Target, a metallo-beta-lactamase domain-containing protein from Planctobacterium marinum: MGDKWVSSYLVKTSEGLIVIDTLEYPWSQWIASNISGLGFDITDITLILITHGHSDHASGAGWLQVQSGAEVLMTIESHKVLNQWLQKADNASVPLPQNIKYLQDNDVIKRGDTTMKVISTPGHTDGAISIALDVFDNNTPYRALIFGGVGTNFQSLALAKFYQESVLKLRRLHEQRPFDVNLANHPHRAQLFARKQHKSGTNPYIDRTGFGEFLKQIENMGKLKFRELNQKAKIGESQ

Starting design, an 81-residue minibinder: MIREKFVDISGRRFELTYSPDNRAAMIVTRLRDDPTVYLFAFVNNFKNRNGPELYRFVKKRLPDLSDDDARRLADELLRLI

Co-folded model of the target and the binder:
């Protein structure tokens, strides 16, 4: 219901389709028609993967499950977040996903030629995850991340701490085995070439909008939100 | 009523969907030359249906588009609205 900017993903595998996040019900019904418009069969969806339990990512899962027969995967914490939204009176008619399989940190999801790794990155919500997978550009593999919730619109100091810890976790993973791409923010070769036009003498292989810049952005967002909530807590204690 | 069309911009195909009753729009496209991943970029409850707002939406969700291609896509979406 508000002005919402949401992304969902379809991943084609050799053994079916994976949907990652479902939009808000009833807008999730557009995913089905758009998949058909791409020339795919909605019954080829075998997995519905939810990055976090906010309604604009998760509340379409039940309807899409009925249409596809797919398994629904999310964390138990994300299921609790979704259920809180469903308990509101206006949402009582929203179809619920059934037989949810609960994800844990470091789970590996395989479908045909596609492997995805679950990375717990709570903060935006409790139980939020990120997904690592390979994507290809002219048969060259790139390590991609779908970050499951960038916003800092929470009001919990505990979530602010989780957010900062999740950013540190991603930075360590990036240092050990770099991510090439954040899929929600996609600095591709074309964007890299455009940025080279802005600076003379820079190394052409340095991507200023790459995953490193993404990490700096979310680190700053997390620090600002923690300071805001920590200051509110101190004001509340003195009153 | 849903309004739909396909556009090709610089060799890349986009599916555009708009619902005037819900003030909602979706852009569907492949993310890369490899056809394994598609993005469904959704926004609802537009306050203003104008070129600058749609351009910002396109650039935010498809930052790999050139400025010209992003303007072309935003114009096509505006014509659908």
């Amino acid at each position: 219901m508000g002005d919402k900017w949401v992304s969902s993903y379809l991943v084609k595998t050799s053994e079916g389709l994976i949907v990652i996040d479902t939009l808000e019900y009833p807008w999730s019904q557009w995913i089905a028609s758009n998949i058909s418009g791409l020339g795919f069969d909605i019954t080829d969806i075998t997995l519905i993967l939810i990055t976090h339990g906010h309604s604009d990512h998760a509340s379409g899962a039940g309807w899409l499950q009925v249409q596809s027969g797919a398994e629904v995967l999310m964390t138990i914490e994300s299921h609790k977040v979704l259920n809180q939204w469903l308990q509101k009176a206006d949402n009582a008619s929203v179809p619920l996903p059934q037989n949810i399989k609960y994800l844990q940190d470091n789970d590996v999801i395989k479908r045909g030629d596609t492997t995805m790794k679950v990375i717990s990155t709570p903060g935006h919500t409790d139980g939020a995850i990120s997904i690592a997978l390979d994507v290809f550009d002219n048969n060259t593999p790139y390590r991609a991340l779908i970050f499951g919730g960038v916003g800092t619109n929470f009001q919990s100091l505990a979530l602010a701490k989780f957010y900062q810890e999740s950013v540190l976790k991603l930075r360590r993973l990036h240092e050990q085995r770099p991510f090439d791409v954040n899929l929600a923010n996609h600095p591709h070769r074309a964007q890299l070439f455009a940025r080279k036009q802005h600076k003379s003498g820079t190394n052409p292989y340095i991507d200023r909008t790459g995953f490193g810049e993404f990490l700096k952005q979310i680190e700053n967002m997390g620090k600002l939100k923690f300071r805001e909530l920590n200051q509110k807590a101190k004001i509340g204690e003195s009153q | 009523m849903i309004r739909e069309k396909f556009v090709d911009i610089s060799g890349r195909r986009f599916e555009l969907t708009y619902s005037p009753d819900n003030r909602a729009a979706m852009i569907v496209t492949r993310l890369r030359d490899d056809p394994t991943v598609y993005l469904f970029a959704f926004v609802n409850n537009f306050k203003n249906r104008n070129g600058p707002e749609l351009y910002r939406f396109v650039k935010k969700r498809l930052p790999d588009l050139s400025d010209d291609d992003a303007r072309r896509l935003a114009d096509e979406l505006l014509r659908l609205i």

The site centred on an exposed strand near the target's N-terminus, from Lys4 to Lys12, which paired with the binder's fourth strand through backbone hydrogen bonds. On one side, the binder's sheet covered a target helix bearing Trp27, Trp30 and Asn34. On the other, its third strand reached toward the target's Val135 and Leu183, while its first helix lay against Trp5.

All structures and outcomes here were computed, and none was measured by experiment. Each candidate was built on the baseline, the best design up to that point, and compared with it.

For the first candidate, T36M/F42V, the predicted binding outcome was a loss. The binder's loop residue Met36 gained contacts with the target's Val135, Phe136 and Phe193, while Val42, on the pairing strand, no longer reached the target's Trp30. The whole pose also shifted, breaking the hydrogen bond from binder Thr17 to target Asn34, so neither mutation could be blamed alone.

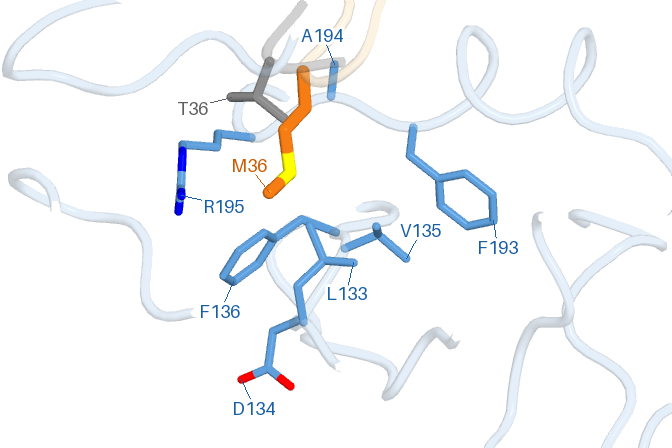
T36M near target Val135, Phe136 and Phe193, with the old side chain in gray, the new one in orange and target residues in blue. Only one of the repeated predictions is pictured each time, with dashes for its possible hydrogen bonds; a bond that most other predictions lack is treated as absent in the text.

R32Y/L39M was likely, relative to the baseline, to be highly beneficial for binding. On the binder's third strand, Arg32 had touched only the target's Val135, whereas tyrosine also reached Val181 and Asn203. An aromatic ring plausibly suited this largely nonpolar patch better than a charged group did. Met39 kept the leucine's contact with target Tyr9, though its share of the gain was unknown. Both mutations entered the baseline.

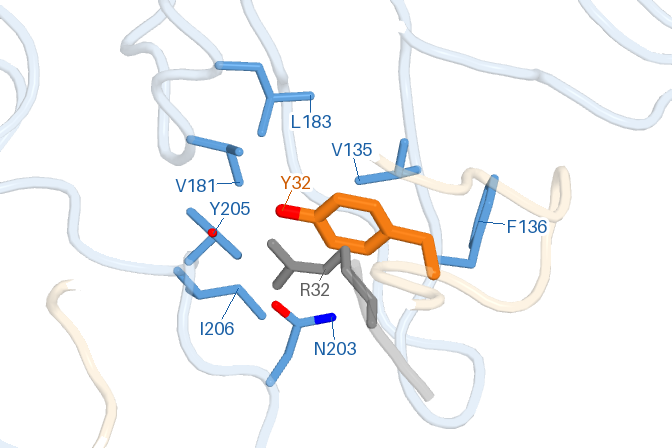
R32Y among target Val135, Val181, Leu183 and Asn203.

Against this new baseline, L31Y/M39F/N45G likely lost on binding by a wide margin. Binder Tyr31 touched the same target residues as the leucine, Leu183 and Tyr205, and Phe39 added target Ser7, while Gly45 gave up only a marginal contact. However, the backbone hydrogen bond between binder Asp34 and target Phe136 disappeared. The two rigid rings may have disturbed the fit around them.

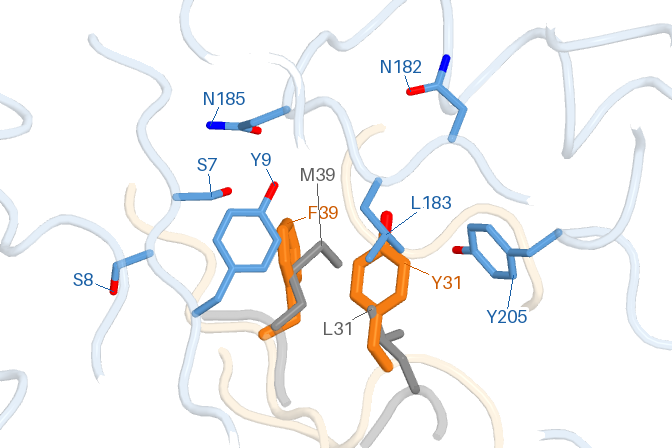
L31Y and M39F with target Ser7, Tyr9, Leu183 and Tyr205.

S10N/Y38L was predicted to bind about as strongly as the baseline. Binder position 10 made no lasting contact in either form. On the pairing strand, Leu38 retained the backbone hydrogen bond and packing with target Leu10, but let go of the target's Leu38 and Phe40. Those outer contacts appeared dispensable, and the baseline stayed as it was.

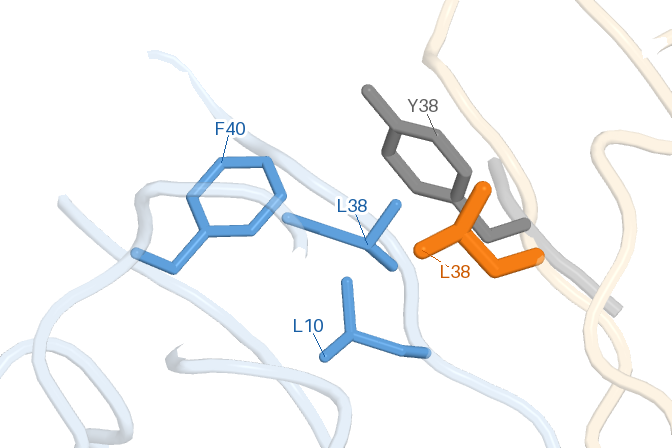
Y38L beside target Leu10, Leu38 and Phe40.

N22V/L62G was predicted to weaken binding greatly. In a binder loop, Val22 kept the asparagine's contact with target Trp27 and added Trp30, while position 62 only grazed the target before and after. These contacts did not explain the loss. One possibility was that glycine, which lacks a side chain, loosened the binder's own structure just after its first helix.

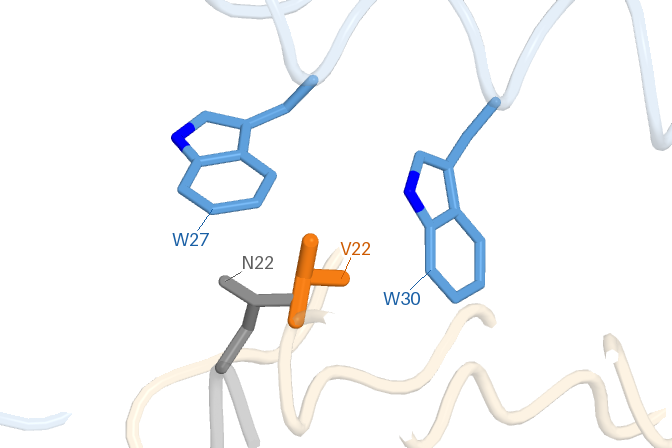
N22V beside target Trp27 and Trp30.

With Y32R/Y38V/V43A, the computed outcome for binding was a loss. Back at binder position 32, arginine made no stable contact, abandoning the target's Val135, Val181 and Asn203, and the pose moved. Val38 kept its backbone hydrogen bond, and Ala43 still touched target Trp5. The result agreed with a preference for a nonpolar residue at 32, although the other mutations may have contributed.

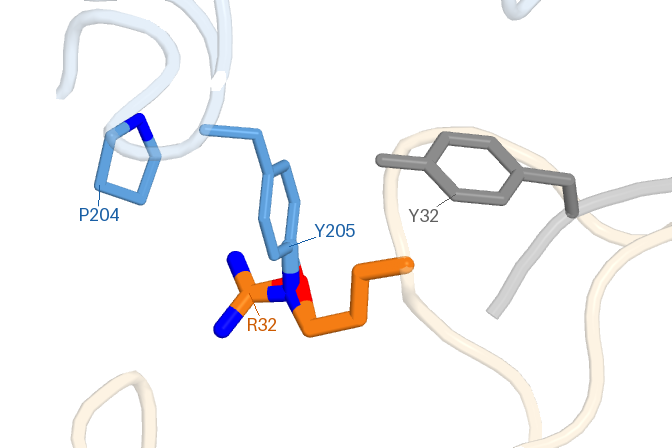
Y32R near target Pro204 and Tyr205, with the old binder laid onto the new pose.

Y38L/F42Q was likely detrimental to binding. Binder Gln42 preserved the backbone hydrogen bond to target Val6 and the contacts with Leu23 and Trp27, but lost Trp30. Since Y38L had already been tolerated on this baseline, suspicion fell on the glutamine, perhaps because its polar amide was poorly accommodated among nonpolar side chains.

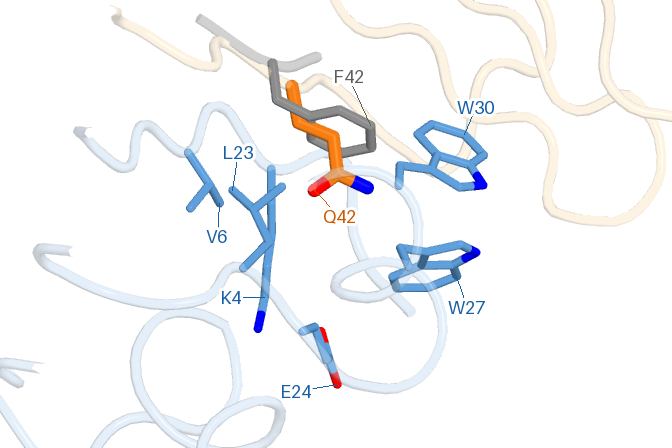
F42Q with target Val6, Leu23, Trp27 and Trp30.

F6L/V37N likely fell far behind the baseline on binding. Binder Phe6 had rested on the target helix at Gly37, and binder Val37, on the pairing strand, had packed against target Val11. No reliable pose emerged for the mutant, so its contacts could not be read. Asparagine favors strands less than valine does and is polar, which offered one possible explanation.

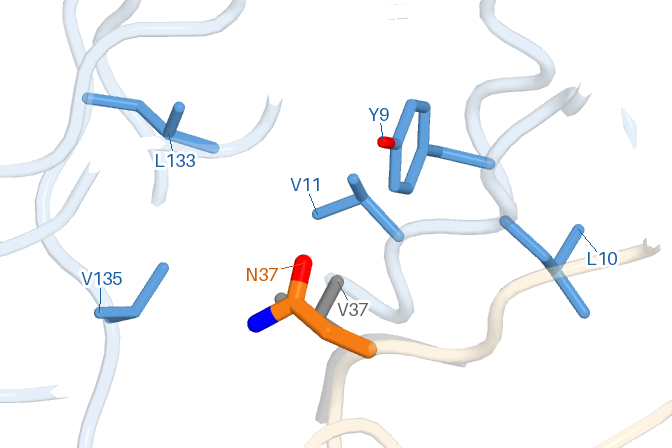
V37N near target Tyr9, Leu10 and Val11.

The candidate F40L/A41Y was modelled as binding far more weakly than the baseline. Binder Phe40 had bridged the target's strand and helix, touching Leu10, Ile31, Asn34 and Ile35. Of these, leucine kept only Ile31 and otherwise lay along Ser8 and Tyr9. Tyr41 put a bulky ring against target Ser7 and Pro187, where alanine had hardly made contact. Poorer filling at 40, crowding at 41, or both could have been responsible.

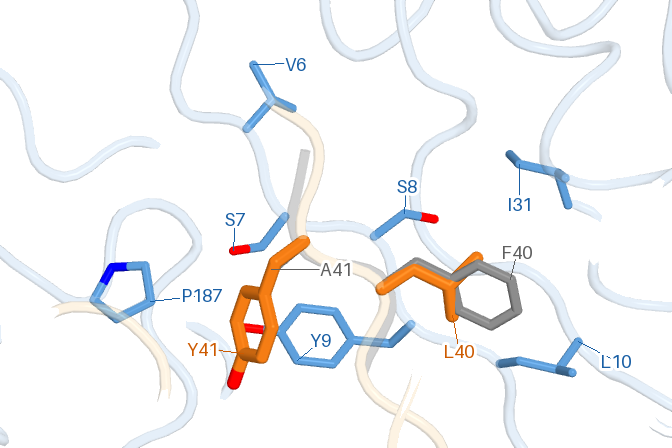
F40L and A41Y with target Ser7, Ser8, Leu10, Ile31 and Pro187.

Y32M/D34N improved predicted binding. Binder Met32 held on to the target's Val135 and Asn203 and exchanged Val181 for Leu183, suggesting that this patch did not require a ring. In the adjacent binder loop, Asp34 had sat close to target Asp113. Asparagine removed that like-charge pairing while keeping the backbone hydrogen bond and packing with target Phe136. Either mutation may have helped, and both were carried forward.

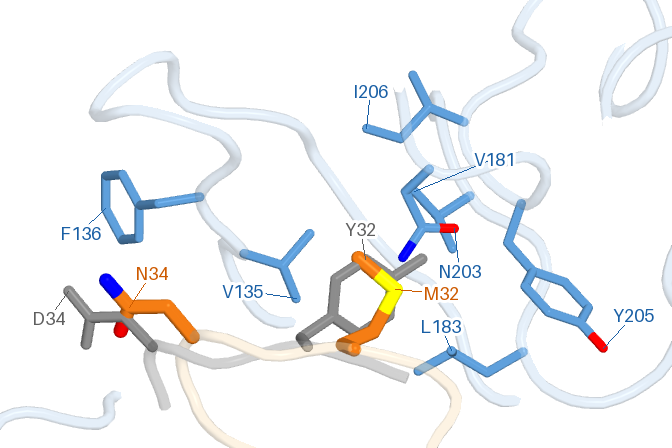
Y32M and D34N with target Val135, Phe136, Leu183 and Asn203.

The expected binding outcome for Y38F/F42P was a wash, leaving the baseline unchanged. Binder Phe38 reproduced the tyrosine's contacts, so the hydroxyl seemed unnecessary. Pro42, which has no backbone NH, lost the hydrogen bond to target Val6 along with the packing on Trp27 and Trp30. The contacts did not account for the tie, which cautioned against blaming the earlier losses at position 42 simply on the missing Trp30 contact.

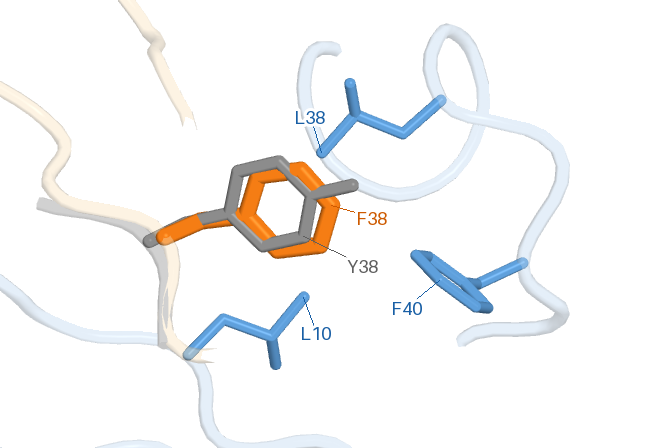
Y38F beside target Leu10, Leu38 and Phe40.

M32R/N44F was likely to be severely detrimental to binding. Binder Arg32 left the target's Val135 and Leu183 for the loop from Thr202 to Tyr205, and binder Asn34 lost its backbone hydrogen bond to target Phe136. At the end of the pairing strand, Phe44 gained packing on target Met1, Lys4 and Trp27. Its effect was not isolated, but arginine at 32 again appeared ill suited to the nonpolar patch.

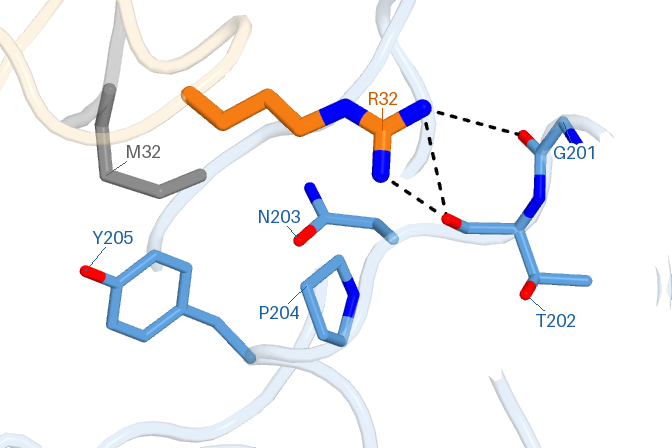
M32R along target Thr202, Asn203, Pro204 and Tyr205, with the old binder laid onto the new pose.

Against the baseline, L31R/P35L/F40N likely lost heavily on binding. Binder Arg31 gave up target Leu183, and Leu35 left the proline's place on target Val11 and Val135. Asn40 lost all of the phenylalanine's packing, and its backbone bonded to target Val6 instead of Ser8. The strands had thus slipped out of register, plausibly because several nonpolar anchors were altered at once.

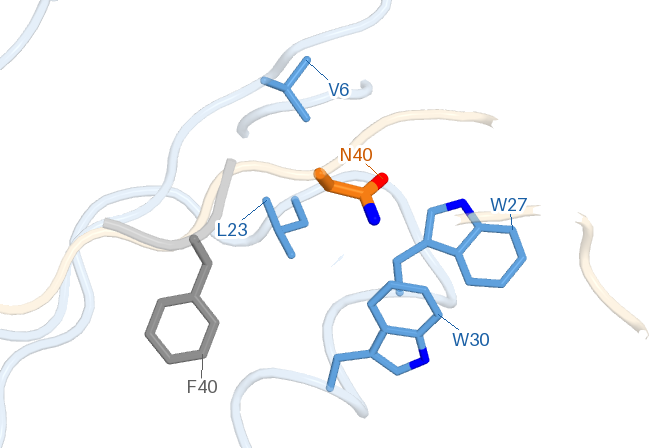
F40N near target Val6 and Leu23, with the old binder laid onto the new pose.

E15R/N22D/Y38V was expected to bind roughly as well as the baseline and was not kept. On the binder's second strand, Arg15 replaced packing against target Asn34 with a hydrogen bond and also touched Gly37. Asp22 stayed on target Trp27. Val38 lost its side-chain packing but kept the backbone bond to target Leu10, further evidence that the backbone mattered most at this position.

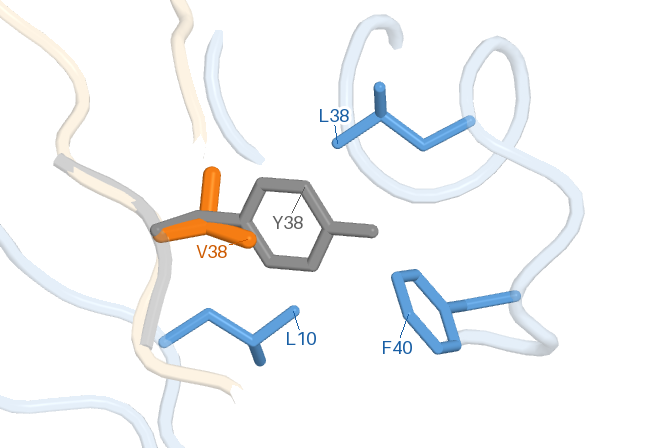
Y38V beside target Leu10, Leu38 and Phe40.

N34L/K60I had essentially no predicted effect on binding, so the baseline stood. Binder Leu34 made the same backbone bond and packing with target Phe136 as asparagine had, and Ile60, in the first helix, touched target Trp5 as lysine had. Extra hydrophobicity apparently added little where it reached no new partner.

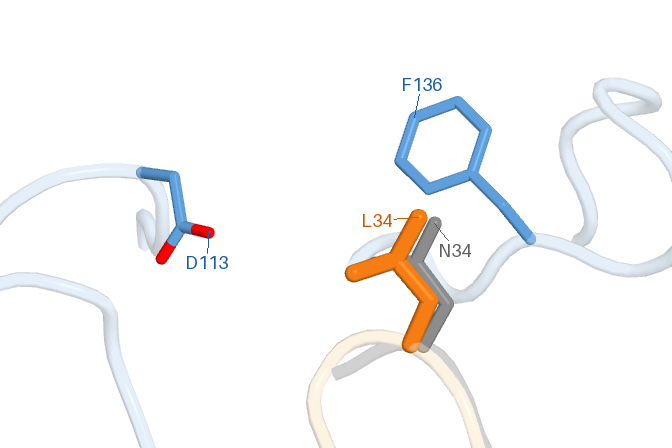
N34L near target Asp113 and Phe136.

For T17W/A41D, the predicted binding outcome was a large loss. Binder Thr17 had packed on target Trp30 and hydrogen-bonded to Asn34, and the much larger tryptophan surrendered both to touch Gly37. Asp41 formed hydrogen bonds with target Trp5 and Ser7, but these may not have repaid the cost of confining a charge beside the paired strands. Either mutation could have driven the result.

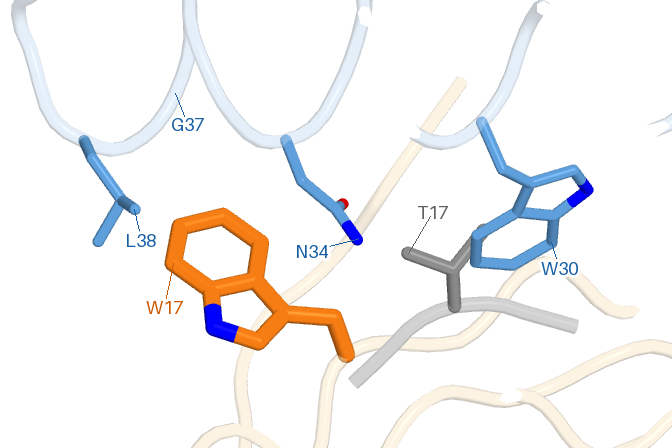
T17W with target Trp30, Asn34, Gly37 and Leu38.

I2D/E4T/R61M was likely beneficial for binding. Near the binder's N-terminus, Asp2 kept the contact with target Trp30 and added a hydrogen bond to it, while Thr4 gave up the glutamate's hydrogen bond to target Ser33. In the first helix, Met61 traded the arginine's hydrogen bond to target Ser7 for packing on Trp5, Val6 and Ser7. The new bond and broader packing plausibly outweighed what was lost, and all three mutations were kept.

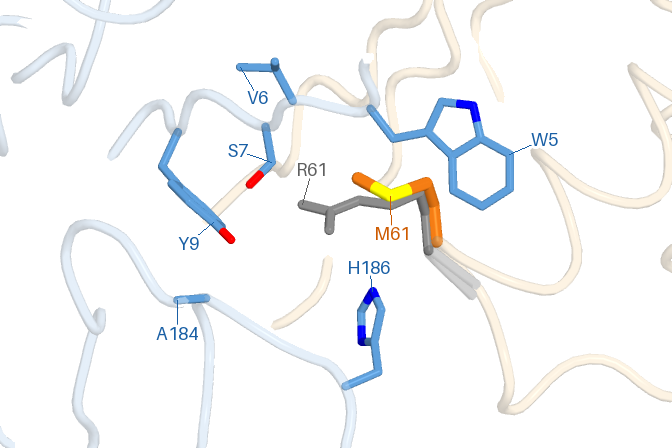
R61M against target Trp5, Val6 and Ser7.

This last candidate was the best overall, with a confidently modelled interface and far better predicted binding than the starting design. It carried I2D/E4T/R32M/D34N/L39M/R61M.

Final design: MDRTKFVDISGRRFELTYSPDNRAAMIVTRLMDNPTVYMFAFVNNFKNRNGPELYRFVKKMLPDLSDDDARRLADELLRLI

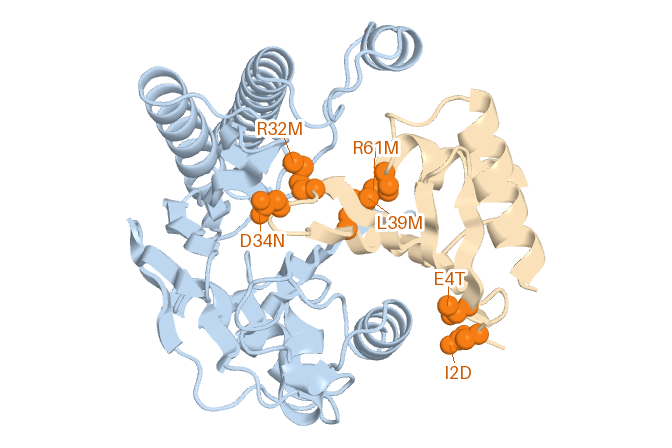
The final complex, with the target in pale blue, the binder in pale orange and side chains that differ from the start as orange spheres.

Taken together, the predictions favored a binder that paired in register with the target's exposed strand and packed nonpolar side chains on both sides of it. Binder Phe40 bridged to the target helix, and Leu31 and Val37 covered the target's Leu183 and Val11. Binder position 32 did best with methionine or tyrosine against the patch around target Val135. The favored design also had methionines at 39 and 61 along the target strand, an uncharged residue at 34, and Asp2 and Thr17 hydrogen-bonding to target Trp30 and Asn34. Position 38 accepted several side chains while its backbone bond held, whereas the needs of position 42 remained unclear, making phenylalanine the cautious choice.

The predictions disfavored candidates with arginine at binder position 31 or 32, a smaller residue at 40, a bulky or charged one at 41, tryptophan at 17, asparagine at 37 or glycine at 62. Because mutations always came in groups, these preferences were inferences, and they were firmest where the same pattern recurred.